# Side-chain replacements in a minibinder against Listeria UPF0178 protein MAQA_12711

The target is the UPF0178 protein MAQA_12711 from Listeria.

Target sequence: MPKIIVDADACPVKEEIKSLAQMFHLEVIYVASYNHFGKNRVDEHWIYVDTEKEAADLRIVNVSEKGDIVITQDIGLASMLLSKCTVFSNRGEIYQDEMMTLLLEQRESRAKARRRGEYGKGPKAMTEKDRQIFKQNLEQFLTKLKFLGVDDQ

Starting binder sequence: SDEEDEEAEKIPMTPALKAKATRNERALVRKFQAALAANGGKANYETYREFEQMLRDLVKEVRRLPRQQ

Folding the sequences together gives this model.
């Protein structure tokens, strides 16, 4: 059974992930910088790393195994994982290998615009509807995995 | 200049250019996996930074394809 590995520093859907992991009996590992120390609950497996972005990304790459599920908004990290993992965004979309350079270029353009004070269509705040969409998309994927593990449908 | 980023997002890719971009992305990922294998299956800061730089270079190449014919 795969693990779910969460890039936890900026993940707004941790409760949704935990709920689905309990339902499907999957291990969850949350990777976070020490800036977020103390956010773990006693029944959760957290790995804390130095505050550098590279430290969290490296740990996620190094703890993940073939077939694992990774949750992250980091397109560069997702690119490193696509050969072995299914990678979901925080909005429930699965990263595809043929679109990663375009997605990364989009994210860099928006970040550059924000630093200049040019607020176009930036990231939207997560609504409850957005959280339910994430949960539905991940649940559909996990349900498909469950059927493939018992019966190939 | 002032519209460069949004114009790049709107430039359509032909199937041939998309296939080339996909091949280059896959080659980069394979190089990263080979570097992991050479390092006991683990990434380090040098491998991570090299991958990020190569990915950025690939993004720039893809962005310029329509201009270079």
């Amino acid at each position: 059974m795969p693990k779910i590995i969460v890039d936890a520093d900026a993940c707004p859907v941790k409760e949704e992930i935990k709920s689905l992991a309990q339902m499907f009996h999957l291990e969850v590992i949350y990777v976070a910088s020490y800036n977020h120390f103390g956010k773990n609950r006693v029944d959760e497996h957290w790995i804390y790393v130095d505050t550098e972005k590279e430290a969290a990304d490296l740990r996620i790459v190094n703890v993940s195994e073939k077939g694992d599920i990774v949750i992250t908004q980091d397109i560069g990290l997702a690119s490193m994982l696509l050969s072995k993992c299914t990678v979901f965004s925080n909005r429930g979309e699965i990263y595809q290998d043929e679109m990663m350079t375009l997605l990364l270029e989009q994210r860099e353009s928006r970040a550059k615009a924000r630093r200049r004070g040019e607020y176009g269509k930036g990231p939207k705040a997560m609504t409850e509807k957005d959280r339910q969409i994430f949960k539905q998309n991940l649940e559909q994927f996990l349900t498909k995995l469950k059927f493939l593990g018992v019966d190939d449908q | 200049s002032d519209e460069e980023d949004e114009e790049a997002e709107k430039i359509p890719m032909t199937p041939a250019l998309k296939a080339k971009a996909t091949r280059n992305e896959r080659a980069l990922v394979r190089k990263f996996q080979a570097a992991l294998a050479a390092n006991g299956g683990k990434a380090n800061y040098e491998t991570y930074r090299e991958f990020e730089q190569m990915l950025r270079d690939l993004v720039k190449e893809v962005r310029r394809l329509p201009r270079q014919q």

All structures and binding effects described here are predicted by computation, and none is measured.

## 1. Candidate E9M

Here is the prediction for E9M: binding is flat against the reference, the best design so far and at this point the starting binder. In the binder's first helix, E9 lies against target Q106, near the like charge of target E105. Methionine removes that charge without evident benefit, and its contacts cannot be placed reliably. E9 stays.

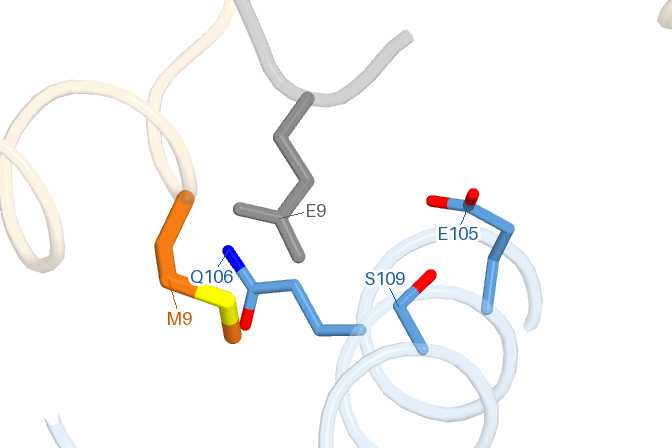
E9M overlaid on the reference pose, with the old side chain gray, the new one orange, and target E105, Q106 and S109 blue. Throughout, dashed lines are the polar contacts of just the one model drawn; the discussion ignores those that don't recur across predictions.

## 2. Candidate F51Q

Swapped into the reference, F51Q is predicted to impair binding. F51, in the binder's third helix, rests on target S79 and M80. The candidate has no dependable bound model, but a polar amide is plausibly a poor substitute for a ring covering methionine.

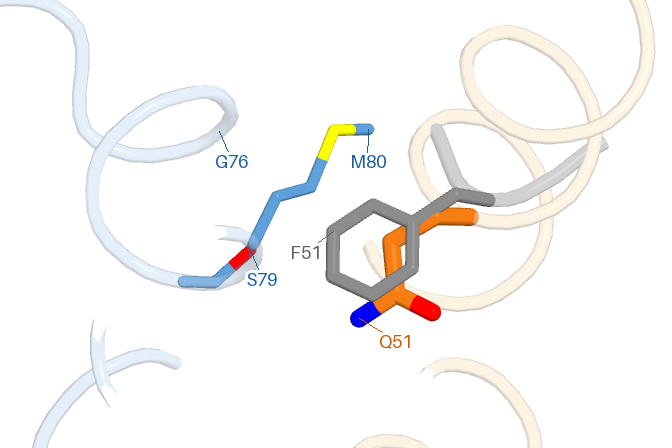
F51Q beside target G76, S79 and M80.

## 3. Candidate F51I

Adding F51I to the binder is expected to make binding weaker. Again the bound arrangement is uncertain. Since isoleucine is also nonpolar, the patch at target S79 and M80 seems to need the size or flat shape of phenylalanine as well. F51 stays.

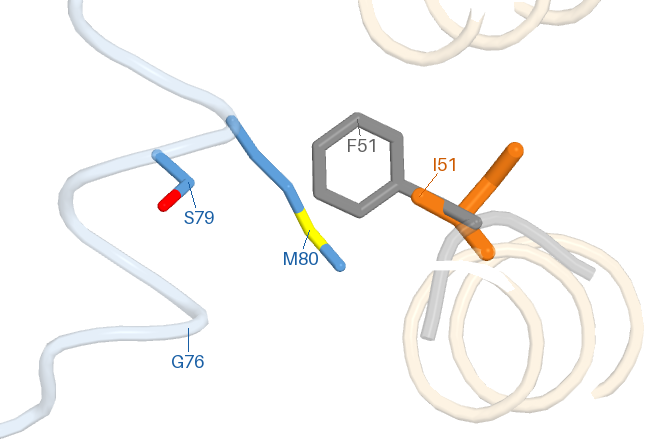
F51I beside target G76, S79 and M80.

## 4. Candidate E9P, Q33R, A43K

The prediction for E9P, Q33R and A43K together is that binding is down. In the reference, binder Q33 hydrogen-bonds to target S83 and the M80 backbone, while the backbone of binder loop residue A43 bonds to target N62. The new contacts are uncertain. Longer side chains could disturb these bonds, and proline could distort the first helix, so no single replacement takes the blame.

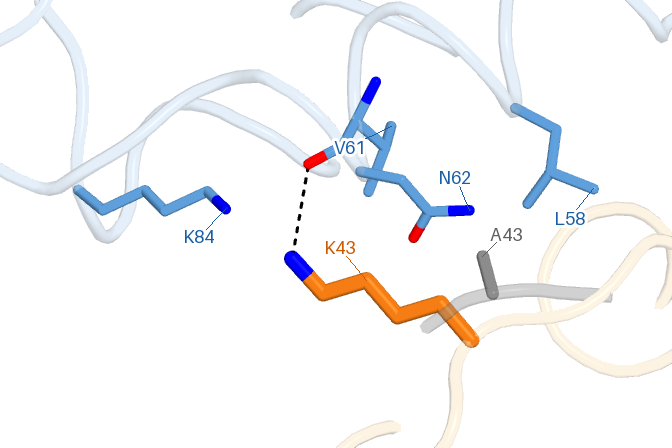
A43K beside target L58, V61, N62 and K84.

## 5. Candidate L58H

Placed in the reference, L58H greatly boosts predicted binding. In the binder's third helix, leucine simply leans on target T101, whereas histidine forms a hydrogen bond with it. Binder E25 gives up its contacts with T101, and binder D5, M13 and K18 gain packing against target K112, T101 and E98, respectively. Histidine probably suits the threonine hydroxyl better, though the wider adjustment may contribute. This candidate becomes the reference.

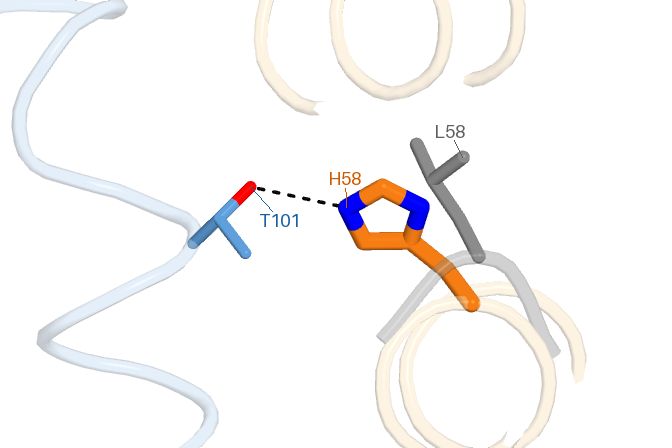
L58H beside target T101.

## 6. Candidate A43Q

Adding A43Q is expected to make binding much weaker. Glutamine reaches target L58, but the loop's backbone hydrogen bond to target N62 disappears. Binder L36 gains contact with target V61, while binder K18 and T22 no longer rest on target E98. A small residue may be what lets this loop seat properly, which also fits the candidate containing A43K. Alanine stays.

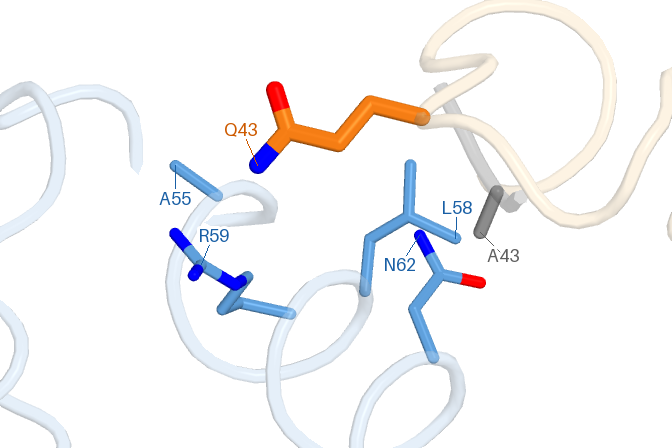
A43Q beside target A55, L58, R59 and N62, with the old binder overlaid on the new pose.

## 7. Candidate E25Y

Here is the computed call for E25Y: binding is up. In the binder's second helix, E25 now touches only target M100. Tyrosine keeps that contact, spreads across target S79, L82, D97 and L104, and hydrogen-bonds to S79. The ring appears to fill a largely nonpolar site that suits a carboxylate poorly. Y25 joins H58 in the reference.

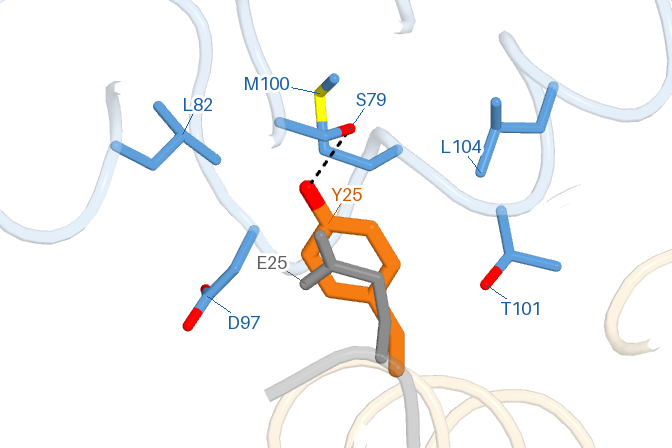
E25Y among target S79, L82, D97, M100, T101 and L104.

## 8. Candidate E9R, N44T, Y48I

Swapped in together, E9R, N44T and Y48I do not alter predicted binding. Binder R9 gains a hydrogen bond to target S109, and loop position 44 only grazes target L58 with either residue. Binder I48 keeps tyrosine's packing partners but loses its hydrogen bonds to target K53 and D57. These effects may be small or may cancel, and the reference stands.

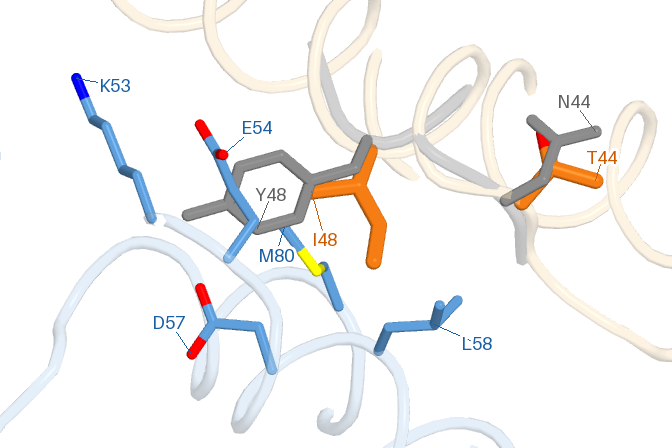
Y48I and N44T beside target K53, E54, D57, L58 and M80.

## 9. Candidate Y48I

Adding Y48I alone is expected to make binding no different. From the third helix, isoleucine still covers target E54, L58 and M80. Tyrosine's hydrogen bonds to target K53 and D57 thus appear dispensable, perhaps because water can satisfy those charged groups. The reference is unchanged.

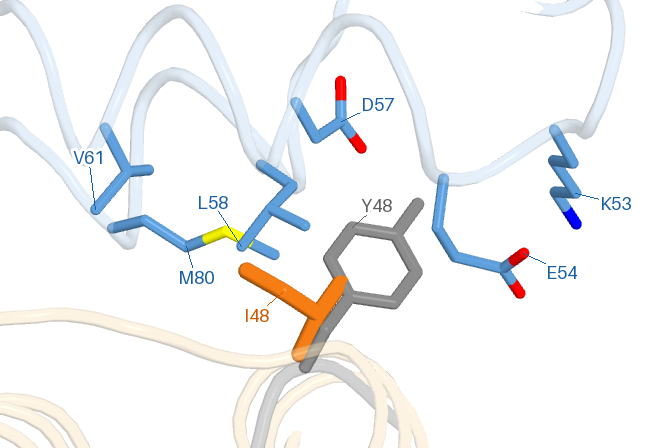
Y48I beside target K53, E54, D57, L58, V61 and M80.

## 10. Candidate R26Y

For R26Y, the prediction is that binding is down. R26, in the binder's second helix, forms salt bridges with target D97 and E98. Tyrosine still touches D97 but offers this acidic pair no positive charge, the likely cause of the decline. Binder Q33 also loses its bond to the target M80 backbone. R26 stays.

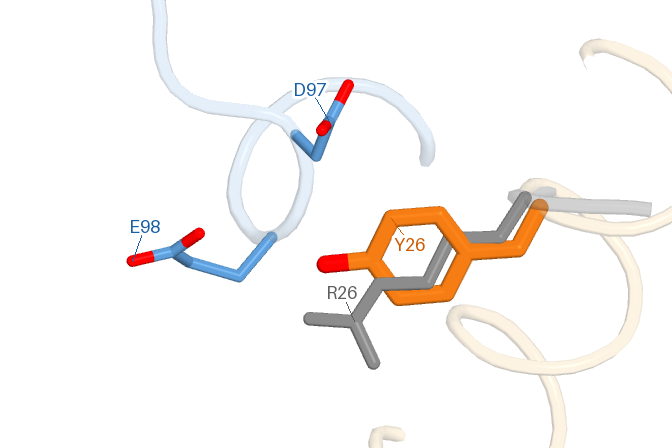
R26Y beside target D97 and E98.

## 11. Candidate E9R, Y48I, R63W

Introduced into the reference, E9R, Y48I and R63W leave modelled binding unaltered. Binder R9 again bonds to target S109, and I48 preserves packing. In the third helix, R63 forms a salt bridge with target E105 but sits near the positive target K112. Tryptophan trades that bridge for a hydrogen bond and lies along target E105, E108 and K112. The exchanges may balance, and the candidate is set aside.

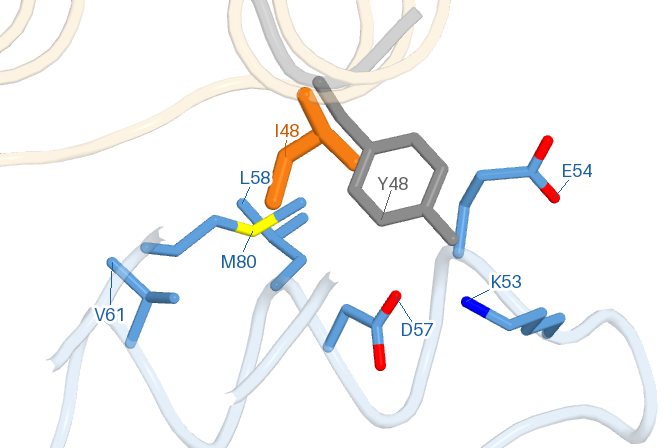
The Y48I replacement with target K53, E54, D57, L58, V61 and M80.

## 12. Candidate Y48I, R63W, P66K

Adding Y48I, R63W and P66K is expected to make binding tighter. I48 and W63 sit much as in the previous candidate. Binder P66 has no lasting target contact, whereas K66 forms a salt bridge with target E105, taking over from binder R67. Binder D2 and D5 also gain salt bridges to target K112.

Lysine may restore a charge partner lost with R63, and removing proline may steady the end of the third helix. P66K is not tested alone, however, so the credit belongs to the combination. All three replacements enter the reference.

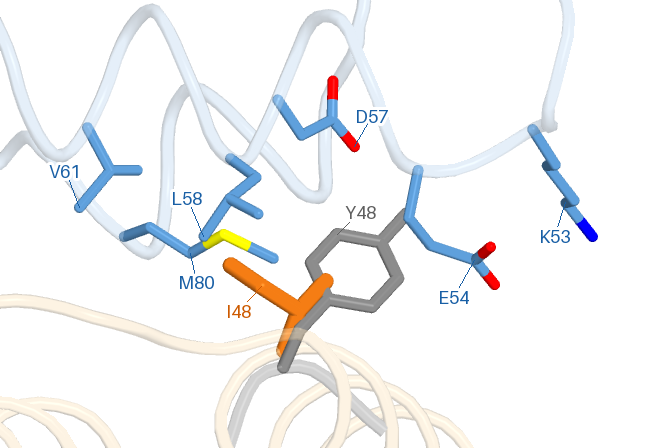
Y48I facing target K53, E54, D57, L58, V61 and M80.

## 13. Candidate L36A

Here is the prediction for L36A: binding is flat. L36, in the binder's second helix, only brushes target V61. Alanine loses that contact while binder F32 picks it up, suggesting that the leucine contributes little. The reference keeps L36.

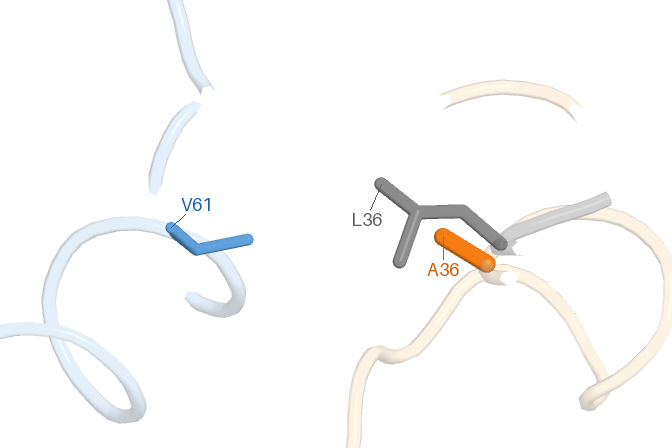
L36A beside target V61.

## 14. Candidate L36Y, R49D, V59N

Swapped into the reference, L36Y, R49D and V59N are predicted to impair binding. Binder Y36 gains hydrogen bonds to target K84 and the V61 backbone. In the third helix, however, R49D turns a salt bridge with target E54 into a meeting of like charges. V59N exchanges packing across target L104, E105 and E108 for contact with L104 alone, including a bond to its backbone. Either loss could outweigh the new bonds, and none of the three is kept.

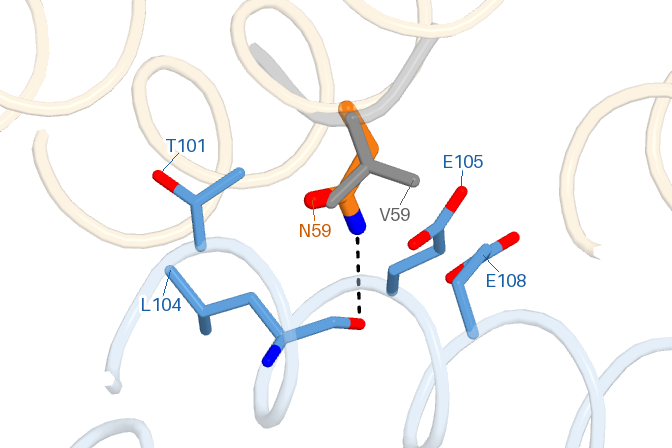
V59N beside target T101, L104, E105 and E108.

## 15. Candidate E6D, W63Y, K66R

Adding E6D, W63Y and K66R is expected to make no difference to binding. Binder D6 keeps the salt bridge to target R116 and adds one to K112. Binder Y63 still covers target E105 and E108, though without tryptophan's hydrogen bond or K112 contact, and R66 still pairs with target E105. Each replacement preserves its chemical class, which probably explains the tolerance. The reference stands.

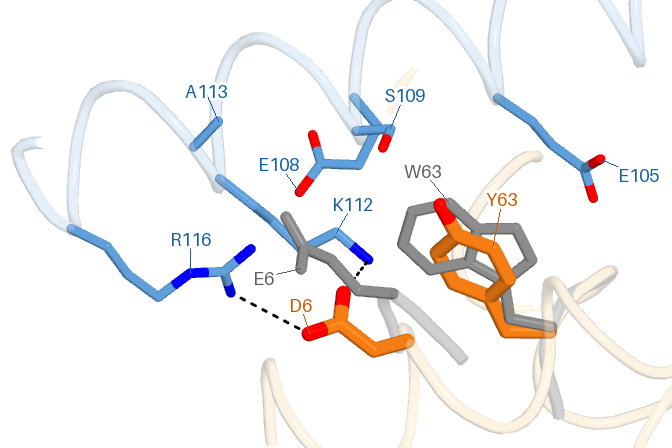
W63Y and E6D with target E105, E108, S109, K112, A113 and R116.

## 16. Candidate R56K

The computed call for R56K is that binding is flat. Arginine in the third helix rests against target E108, while lysine only skims target R107 and E108. With the charge conserved, that packing seems to matter little. R56 stays.

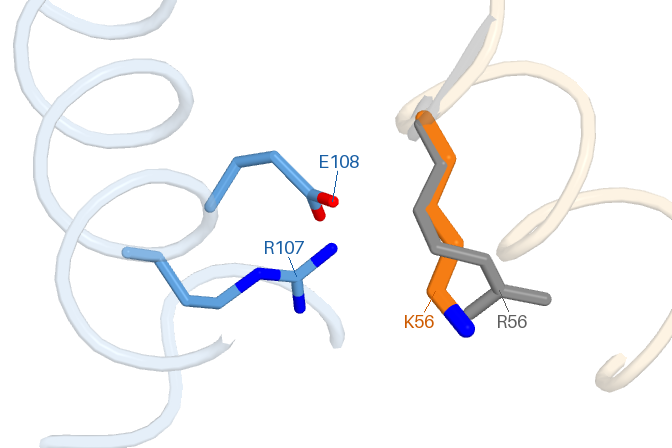
R56K beside target R107 and E108.

## 17. Candidate K42E

Placed in the reference, K42E does not alter predicted binding. This binder loop residue loses its hydrogen bond to the backbone of target N62 but still lies against that residue. Neither version forms a salt bridge with the target, which may explain why reversing the charge is tolerated. K42 stays.

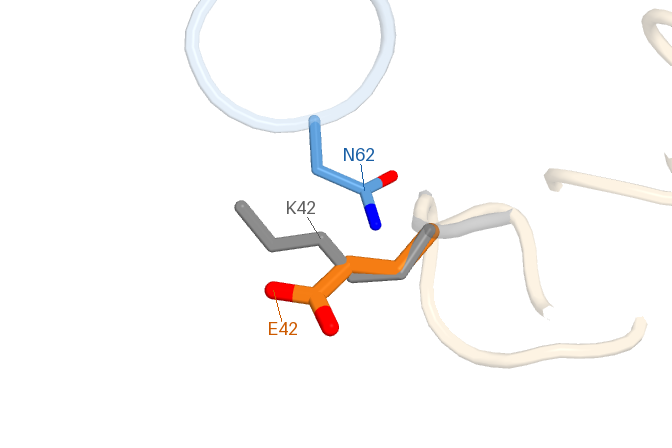
K42E beside target N62.

## 18. Candidate Y25F

Adding Y25F is expected to leave binding about the same. Phenylalanine loses the hydrogen bond to target S79 but retains the packing against target S79, L82, D97, M100 and L104. The earlier gain from E25Y therefore seems to owe more to the ring than to the hydroxyl. Y25 stays.

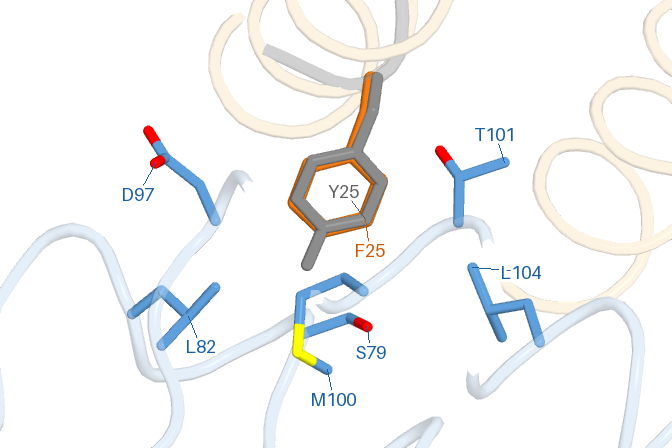
Y25F among target S79, L82, D97, M100, T101 and L104.

## 19. Candidate E9H

Here is the prediction for E9H: binding is flat. Binder E9 now touches target E105 and S109, and histidine adds target Q106. Nearby, binder E6 exchanges its salt bridge with target R116 for a hydrogen bond to S109. As with methionine and arginine, position 9 shows no clear preference, and the reference stands.

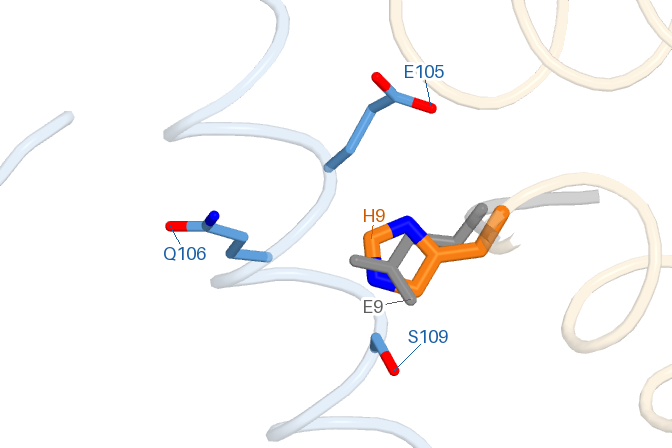
E9H beside target E105, Q106 and S109.

## What the target wants from a binder

The best design is candidate 12, which carries E25Y, Y48I, L58H, R63W and P66K and is predicted to bind far better than the starting binder.

Final binder sequence: SDEEDEEAEKIPMTPALKAKATRNYRALVRKFQAALAANGGKANYETIREFEQMLRDHVKEVWRLKRQQ

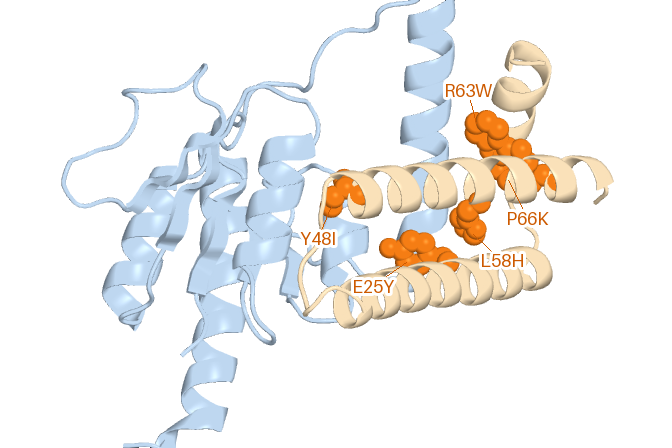
The final complex, with the target pale blue, the binder pale orange, and side chains that differ from the start as orange spheres.

The predictions favor aromatic rings at binder positions 25 and 51, the first against target L82, M100 and L104 and the second over target S79 and M80. They strongly favor histidine over leucine at 58, where it hydrogen-bonds to target T101, and alanine over glutamine at 43, where the backbone meets target N62. Arginine at 26 suits the acidic target pair D97 and E98. Binder I48, W63 and K66 are favored as a set, with an aromatic residue and a positive charge flanking target E105.

The predictions disfavor glutamine or isoleucine at binder position 51, a long side chain at 43, and loss of the charge at 26. An acid at 49 and a polar residue at 59 are also suspect, although they are tested only in combination. Positions 9, 36, 42, 48 and 56 tolerate the single replacements tried. Hydrogen bonds alone are a poor guide, since those made by the side chains at 25, 42 and 48 can each be lost with little change in predicted binding.